The target is the molybdopterin synthase sulfur carrier subunit.

Target sequence (residues cited without a prefix): MVKVEFLGPIGKADMELEVSSLKELKEVLKKDQELSSWLEDCAVAVNDTIVNSLEVALRSGDRVSLLPPVCGG

Starting antibody Fv (heavy chain H: and light chain L:, each numbered sequentially): VH: QVQLVQSGAEVKKPGASVKVSCKGSGYIFIFRAMHWVRQAPGQRLEWIGEISAFWDILRYNQKFKGRVTLTVDISASTAYMELSSLRSEDTAVYYCARLNPQALEDIIWGQGTLVTVSS VL: DVVMTQSPLSLPVTPGEPASISCRSSQSLVDSYGRTLLNWYLQKPGQSPQLLIYGASNRASGVPDRFSGSGSGTDFTLKISRVEAEDVGVYYCMQSLETPLTFGQGTKVEIK

Structure prediction before any mutation:
């Protein structure tokens, strides 16, 4: 299970998902209509490191964080 | 610092196409949506559409659907707006911008690209 | 589409005097998170638009405190407490609640 955290003003509770790649996780999150207004500007971190590509494998115990822009920096 | 730098002015004939580029720097390009907006002389700003590379989000103003194509070259950190079947009323300054509705700050506009459509 | 209506469309001012610009939306701009998705921009002559106010009332970084925004729901106001010569240009409100994103007609502020 991969834990997904939604930081800052998103306010959504953590999710646990069975996914093996960041690309797979992306497709799951795109289907969530509550997230659609946030996703287009969210950065993604895996185990507290901001990624810069979709070519990231995920394994059980990994944490993925969605980081929206924040007011005032 | 965050910058959006657009390609230079273009002069086109009716029926042609134009492709405007917008290079982003100072941020992780794939995570921020790129919006396109135009302003014809003396007219209000008009939203064309948006694209987000990482999230594969692509939205068009229906007014332009079928004539506009938004794309991204991730390796070059560059967004493109292509407008086809140009008419004289497409003469405008075209802007790229970060206009995210959920972004509470960090809204940045490119310098604009004048596209002139004349016979 | 959400219709944005500004008034006045032309606002000649004397330097040092206050200015007030109204923006109305055809529907509430409050989202499901309670945020008001209304921004104000200034487009100075020959320049790109620049952000003044976001979320109806929050001043963007670097914007002088003579600029203020207020309102919620469908009725919004931008105020300039003392207009200066560098404040000339066209002011736009924009809603970002729904696509297409839509702008007001613009209010041209000029020195009389």
């Amino acid at each position: 299970m991969v834990k997904v955290e939604f930081l800052g003003p998103i306010g959504k509770a953590d999710m646990e998902l069975e996914v093996s790649s960041l690309k797979e996780l992306k497709e799951v999150l795109k289907k969530d209509q509550e997230l659609s207004s946030w996703l287009e500007d969210c950065a993604v971190a895996v185990n507290d490191t901001i990624v810069n590509s979709l070519e990231v494998a995920l394994r059980s115990g990994d944490r993925v964080s969605l980081l929206p822009p924040v007011c005032g920096g | 610092q965050v910058q959006l730098v657009q390609s230079g002015a273009e002069v086109k004939k009716p029926g042609a196409s134009v492709k405007v580029s917008c290079k982003g720097s100072g941020y992780i390009f794939i995570f921020r949506a790129m919006h396109w907006v135009r302003q014809a002389p003396g007219q209000r700003l008009e939203w064309i559409g948006e694209i987000s590379a990482f999230w594969d989000i692509l939205r068009y103003n229906q007014k332009f659907k079928g004539r506009v194509t938004l794309t991204v070259d991730i390796s070059a950190s560059t967004a493109y707006m292509e407008l086809s079947s140009l008419r004289s009323e497409d003469t405008a300054v075209y802007y790229c911008a970060r206009l995210n509705p959920q972004a509470l700050e960090d809204i940045i506009w490119g310098q604009g690209t004048l596209v002139t459509v004349s016979s | 589409d959400v219709v944005m209506t500004q008034s006045p469309l032309s606002l000649p001012v004397t330097p040092g005097e206050p200015a007030s610009i109204s923006c109305r939306s055809s529907q509430s701009l409050v989202d499901s998170y309670g945020r008001t998705l209304l921004n104000w921009y200034l487009q100075k002559p020959g320049q790109s638009p620049q952000l003044l106010i976001y979320g109806a009332s929050n001043r963007a970084s670097g914007v002088p405190d003579r600029f203020s925004g207020s309102g919620s729901g469908t009725d919004f106001t931008l105020k300039i407490s003392r207009v200066e010569a560098e404040d000339v240009g066209v002011y736009y409100c924009m809603q970002s609640l729904e696509t297409p994103l839509t702008f007001g007609q613009g209010t041209k502020v000029e020195i009389k």

All structures and binding outcomes described here come from computation, not from experiment.

## Variant 1

If H:Phe31Pro and H:Pro101Thr are engineered into the starting Fv, the target is predicted to find it a far looser partner. In the parent sequence, H:Phe31 of CDR-H1 lies against Cys42, Ala43, Val44 and Val51, while H:Pro101 of CDR-H3 only grazes Glu40. The variant cannot be placed reliably. Proline may remove hydrophobic packing and distort CDR-H1, but neither substitution is tested alone, and both are dropped.

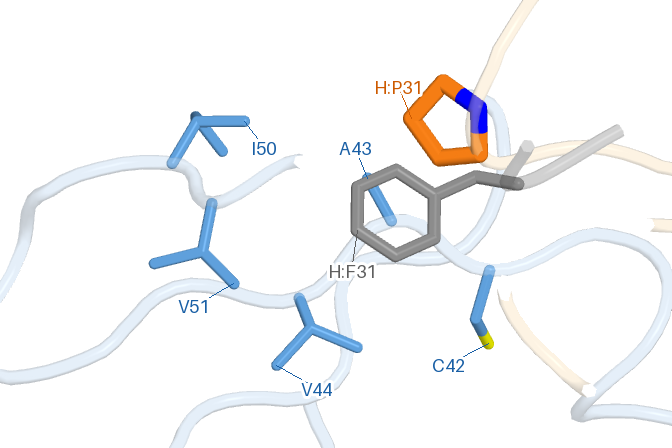
H:Phe31Pro beside Cys42, Ala43, Val44 and Val51, with the old side chain gray, the new one orange and target residues blue. Throughout, dashed lines are the polar contacts of just the one model drawn; only those that persist from model to model count as bonds in the text.

## Variant 2

For the variant with H:Leu99Phe and L:Tyr33Lys, predicted binding is about the same. In CDR-H3, H:Phe99 just reaches Asp41, where leucine makes no steady contact. In CDR-L1, tyrosine's packing and hydrogen bonding with Trp38 give way to lysine's hydrogen bonds with the backbone of Pro9 and Ile10, possibly an even trade. The parent sequence stands.

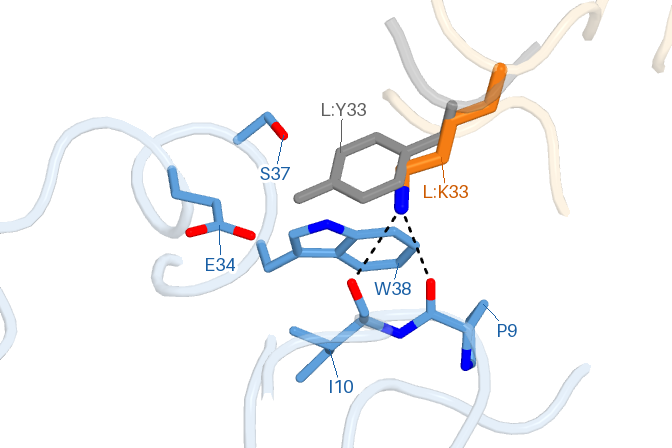
L:Tyr33Lys with Pro9, Ile10 and Trp38.

## Variant 3

When it comes to H:Asp56Arg and L:Arg35Glu, modelled binding gets far worse. H:Asp56 of CDR-H2 forms salt bridges with Lys26 and Lys30, despite lying near Glu27, and L:Arg35 of CDR-L1 rests on Trp38. No dependable complex emerges after these charge reversals. Repulsion between the new arginine and the target's lysines is plausible, though the light-chain change may contribute. Neither is kept.

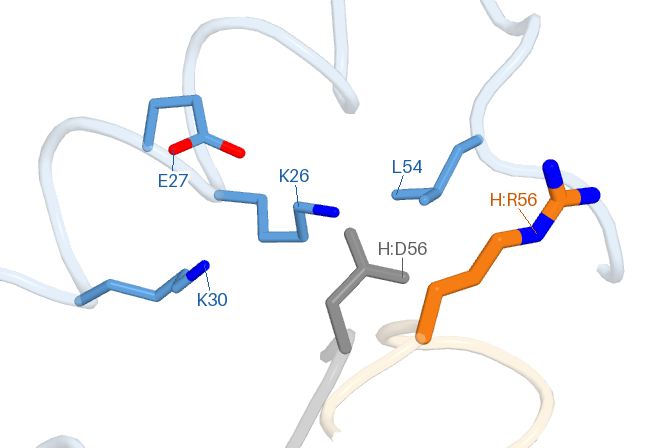
H:Asp56Arg with Lys26, Glu27 and Lys30.

## Variant 4

Grafting H:Glu50Asp and H:Gln102His onto the parent sequence improves its predicted grip on the target. H:Gln102 of CDR-H3 packs against Ser37 and Trp38. Histidine keeps that packing and adds hydrogen bonds to both residues, including the Trp38 backbone, so a compact polar ring seems to suit this loop. H:Asp50 of CDR-H2, though shorter, remains near the like-charged Glu40. Elsewhere, H:Phe31 loses some packing and H:Phe54 gains some. The credit cannot be divided, and both substitutions are carried forward.

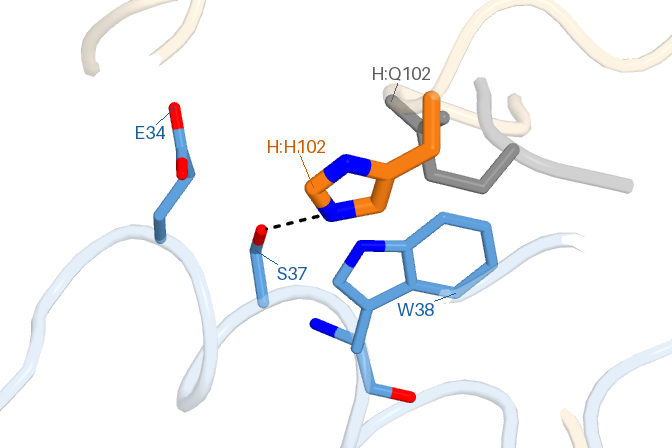
H:Gln102His with Glu34, Ser37 and Trp38.

## Variant 5

If H:His102Ile and L:Arg35Tyr are introduced, the Fv is expected to be a looser partner. Isoleucine still touches Trp38, but its nonpolar side chain cannot supply histidine's hydrogen bonds. L:Arg35 bonds to the backbone of Pro9 and Ile10 in this parent sequence; tyrosine keeps Pro9, loses Ile10 and adds packing with Trp38. The lost polar contacts probably outweigh that gain, and the pair is discarded.

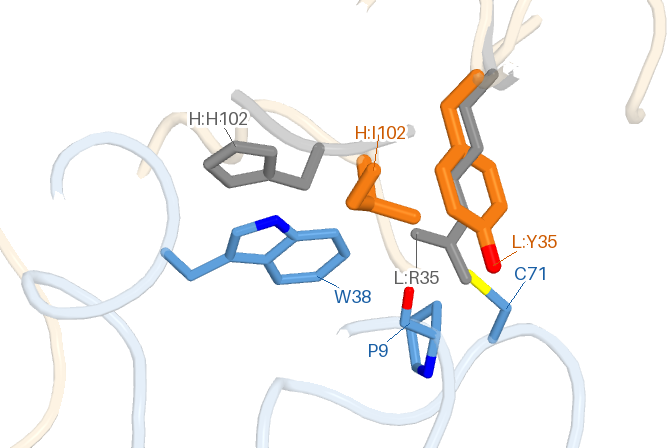
L:Arg35Tyr and H:His102Ile with Pro9, Trp38 and Cys71, the old binder laid onto the new pose.

## Variant 6

For the variant with H:Arg32Asp, H:Ser52Thr and L:Asp31Glu, the modelled interface binds far worse. H:Arg32 of CDR-H1 forms a salt bridge with Asp41 and leans on Pro69, whereas aspartate holds no steady contact and may be repelled by Asp41. H:Thr52 of CDR-H2 keeps serine's packing with Glu40 and adds a hydrogen bond to its backbone. L:Glu31 of CDR-L1 loses contact with the like-charged Glu34. The pose shifts, and the backbone bond between H:Ala33 and Glu40 breaks. The charge reversal is the likeliest cause, and the parent sequence is retained.

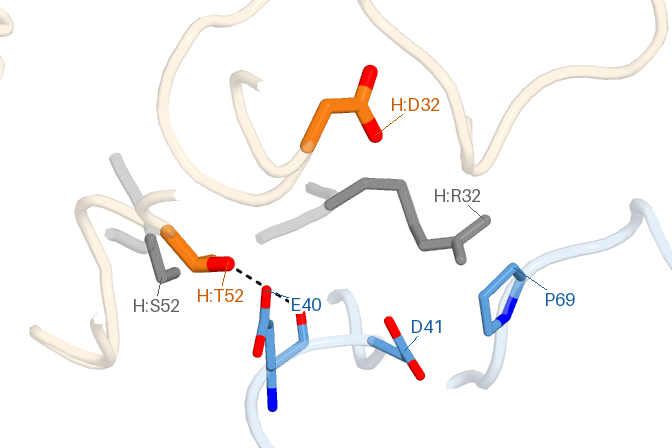
H:Arg32Asp and H:Ser52Thr with Glu40, Asp41 and Pro69.

## Variant 7

With H:Phe31Met, H:His102Tyr and L:Ser32His, predicted binding gets much worse. In the parent sequence, H:Phe31 covers Ala43 and Ile50, H:His102 bonds to Ser37 and Trp38, and L:Ser32 of CDR-L1 bonds to Glu34. The larger tyrosine and histidine may not fit these polar sites, but the variant's placement is too uncertain to identify a cause. None of the substitutions is kept.

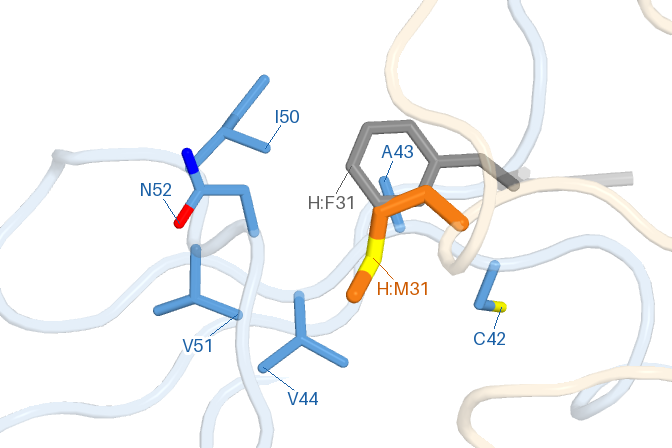
H:Phe31Met with Ala43, Ile50 and neighbouring target residues.

## Variant 8

Grafting H:Phe31His and L:Tyr33Arg onto the parent sequence leaves its computed grip essentially unchanged. H:His31 stays on Ala43 and exchanges Ile50 packing for hydrogen bonds to Asn52 and the Val51 backbone. L:Arg33 replaces packing against Lys12 and Glu34 with a Glu34 salt bridge and a bond to the Gly11 backbone. Neighbouring CDR-L1 residues lose hydrogen bonds, which may offset the gains. The variant is not adopted.

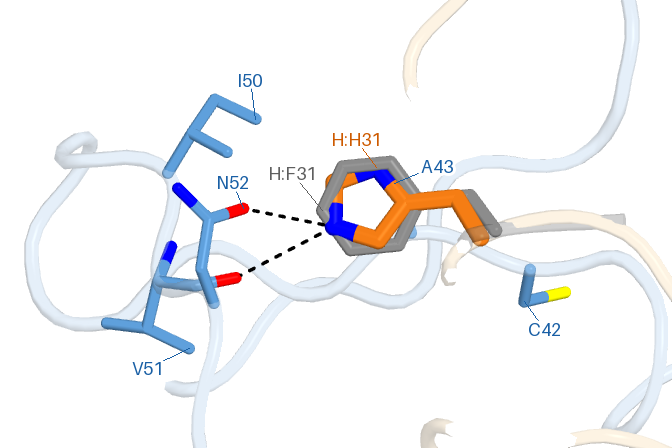
H:Phe31His with Ala43, Ile50, Val51 and Asn52.

## Variant 9

If H:Pro101Arg and L:Tyr33Lys are built in, the target is predicted to find the Fv a tighter partner. H:Pro101 brushes Ser37 and Asp41, and arginine sits just as lightly by Ser37 and Glu40. L:Lys33 gives up tyrosine's packing for a hydrogen bond to the Gly11 backbone, while H:Arg59 gains a bond to Ser36. These contacts do not clearly explain the improvement, although added positive charge may complement Glu34, Glu40 and Asp41. Both substitutions enter the parent sequence.

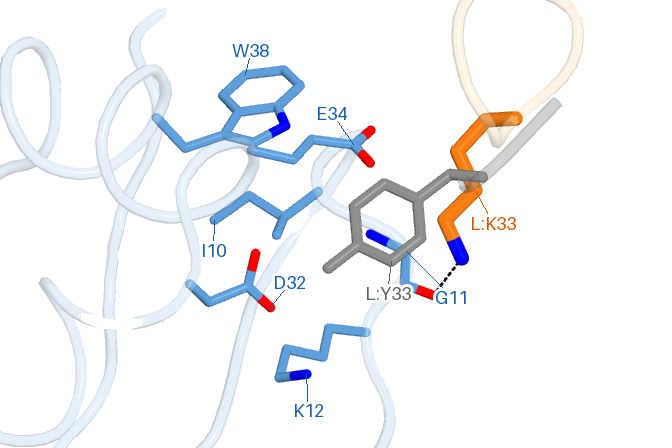
L:Tyr33Lys with Gly11, Lys12, Asp32 and Glu34.

## Variant 10

For the variant with H:Ile30Leu, H:Asp50Glu and H:Leu99Phe, the interface is computed to bind worse. H:Leu30 of CDR-H1 touches Ser53 as well as Asn52, H:Glu50 remains near Glu40, and H:Phe99, like leucine, scarcely meets Asp41. Elsewhere, H:Arg32 leaves Pro69, and H:Ala33 loses its packing and backbone bond with Glu40, suggesting that CDR-H1 sits less well. The parent sequence is unchanged.

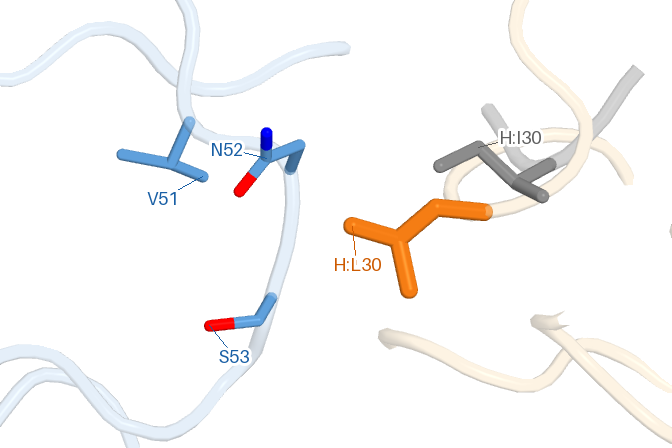
H:Ile30Leu with Val51, Asn52 and Ser53.

## Variant 11

When it comes to H:Asp50Glu and H:Leu99Phe alone, predicted binding stays about where it was. Both positions keep their contacts, while H:Ser52 gains a hydrogen bond to the Glu40 backbone and H:Asn100 to Asp41. The comparison points to H:Ile30Leu as the liability in variant 10, perhaps because moving the side-chain branch displaces CDR-H1. The pair is not carried forward.

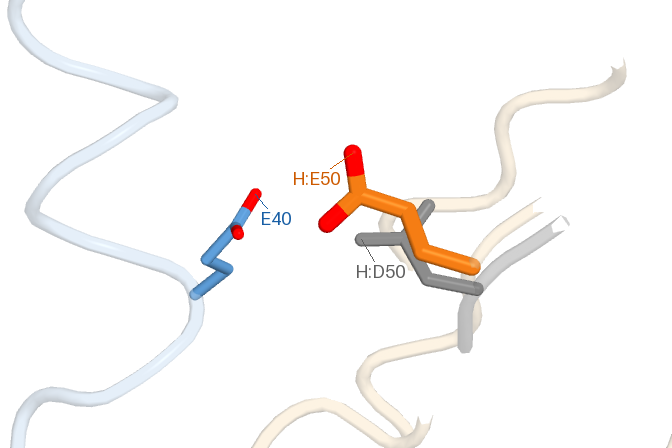
H:Asp50Glu with Glu40.

## Variant 12

Grafting H:Leu99Phe, H:Glu105Gly and H:Ile107Pro onto the parent sequence improves its modelled grip. All lie in CDR-H3. H:Glu105 has no steady contact, but glycine forms a backbone-to-backbone hydrogen bond with Val70. H:Phe99 remains marginal at Asp41, and position H:107 makes no lasting contact before or after. Glycine's flexibility and the loss of a negative charge may let the loop approach, while proline may steady it. Their separate effects are unresolved, and all three are kept.

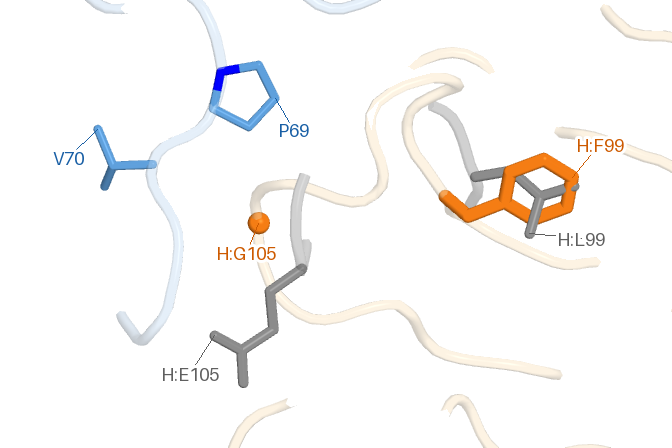
H:Glu105Gly and H:Leu99Phe with Pro69 and Val70, the old binder laid onto the new pose.

## Variant 13

If H:Arg32Lys, H:Ser52Phe and L:Arg35Ile are introduced, the Fv is expected to be a far looser partner. The original residues engage Asp41 and Pro69 (H:Arg32), Glu40 (H:Ser52), and Pro9, Ile10 and Trp38 (L:Arg35). The variant has no trustworthy bound structure. Lysine preserves the charge but not arginine's shape, phenylalanine may crowd Glu40, and isoleucine's side chain cannot hydrogen-bond, so any could contribute. All are rejected.

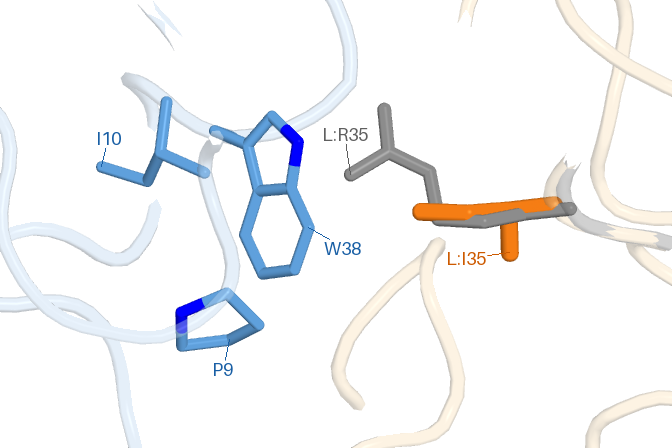
L:Arg35Ile with Pro9, Ile10 and Trp38, the variant laid onto the earlier design's pose.

## Variant 14

For the variant with H:Arg32Met and H:His102Thr, the predicted interface binds far worse. Uncharged methionine loses the Asp41 salt bridge and the Pro69 packing. The short threonine only skims Ser37, Trp38 and Asp41, without histidine's hydrogen bonds. H:Ala33 also releases Glu40, so the hold on this whole target loop appears to slip. The parent sequence stands.

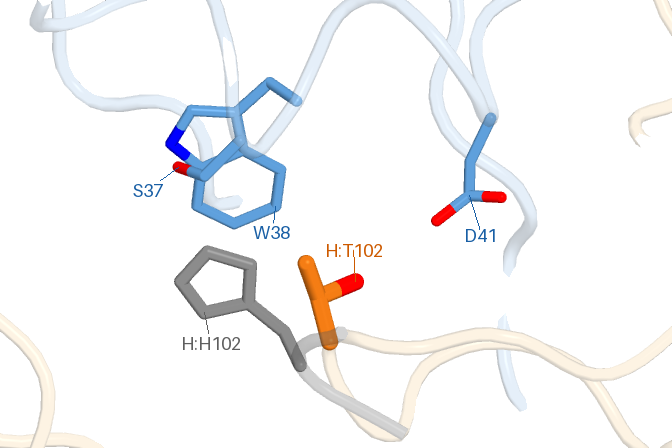
H:His102Thr with Ser37, Trp38 and Asp41.

## Variant 15

With H:Phe31His and H:Phe99Leu, computed binding gets worse. H:His31 again trades Ile50 packing for bonds to Asn52 and the Val51 backbone, and H:Leu99 hardly reaches Asp41. Similar exchanges occur in neutral variants 8 and 11, so these contacts explain little. However, H:Asn100 leaves Pro69, H:Arg101 loses packing with Ser37, and H:His102 loses its bond to Trp38, hinting that phenylalanine supports the remodelled CDR-H3. Neither substitution is kept.

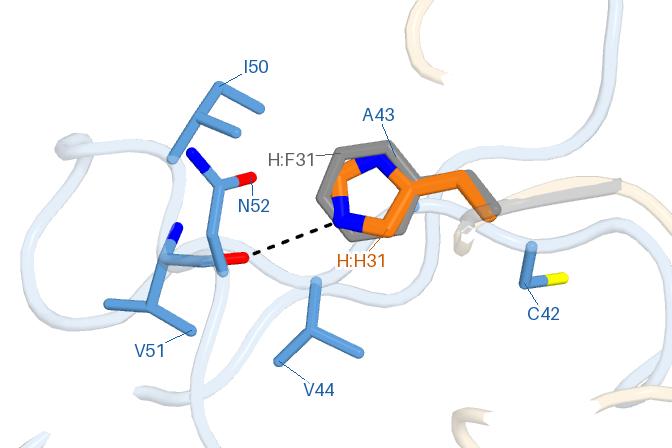
H:Phe31His with Ala43, Ile50, Val51 and Asn52.

## Final design and target preferences

Variant 12 is the best design, with a confidently modelled interface and far better predicted binding than the start. It carries H:Glu50Asp, H:Leu99Phe, H:Pro101Arg, H:Gln102His, H:Glu105Gly, H:Ile107Pro and L:Tyr33Lys.

Final sequence: VH: QVQLVQSGAEVKKPGASVKVSCKGSGYIFIFRAMHWVRQAPGQRLEWIGDISAFWDILRYNQKFKGRVTLTVDISASTAYMELSSLRSEDTAVYYCARFNRHALGDPIWGQGTLVTVSS VL: DVVMTQSPLSLPVTPGEPASISCRSSQSLVDSKGRTLLNWYLQKPGQSPQLLIYGASNRASGVPDRFSGSGSGTDFTLKISRVEAEDVGVYYCMQSLETPLTFGQGTKVEIK

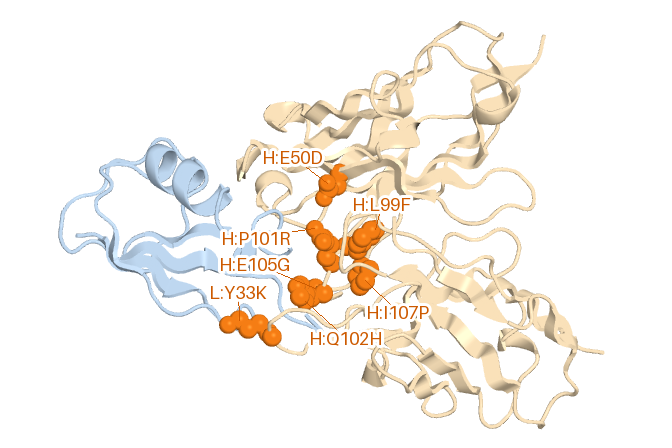
The final complex, with the target pale blue, the binder pale orange and side chains that differ from the start as orange spheres.

The predictions favor a binder that holds the target loop from Ser37 to Asp41 through polar contacts: arginine at H:32 for Asp41, histidine at H:102 for Ser37 and Trp38, and the H:Ala33 backbone, a small H:Ser52 and H:Arg59 around Glu40. They also favor an acid at H:56 facing Lys26, and basic side chains at L:33 and L:35 reaching Glu34 and the backbone from Pro9 to Gly11. H:Arg101 and the Val70-bonding H:Gly105 belong to improving combinations, though neither is tested alone.

Hydrophobic packing comes from H:Ile30 and H:Phe31, together with H:Phe54, H:Trp55 and H:Leu104, which are never varied. The predictions argue against reversing charge at H:32 or H:56, replacing H:Arg32 or H:His102, and placing leucine at H:30, proline at H:31 or a bulky ring at H:52, with most of these cautions resting on combined substitutions.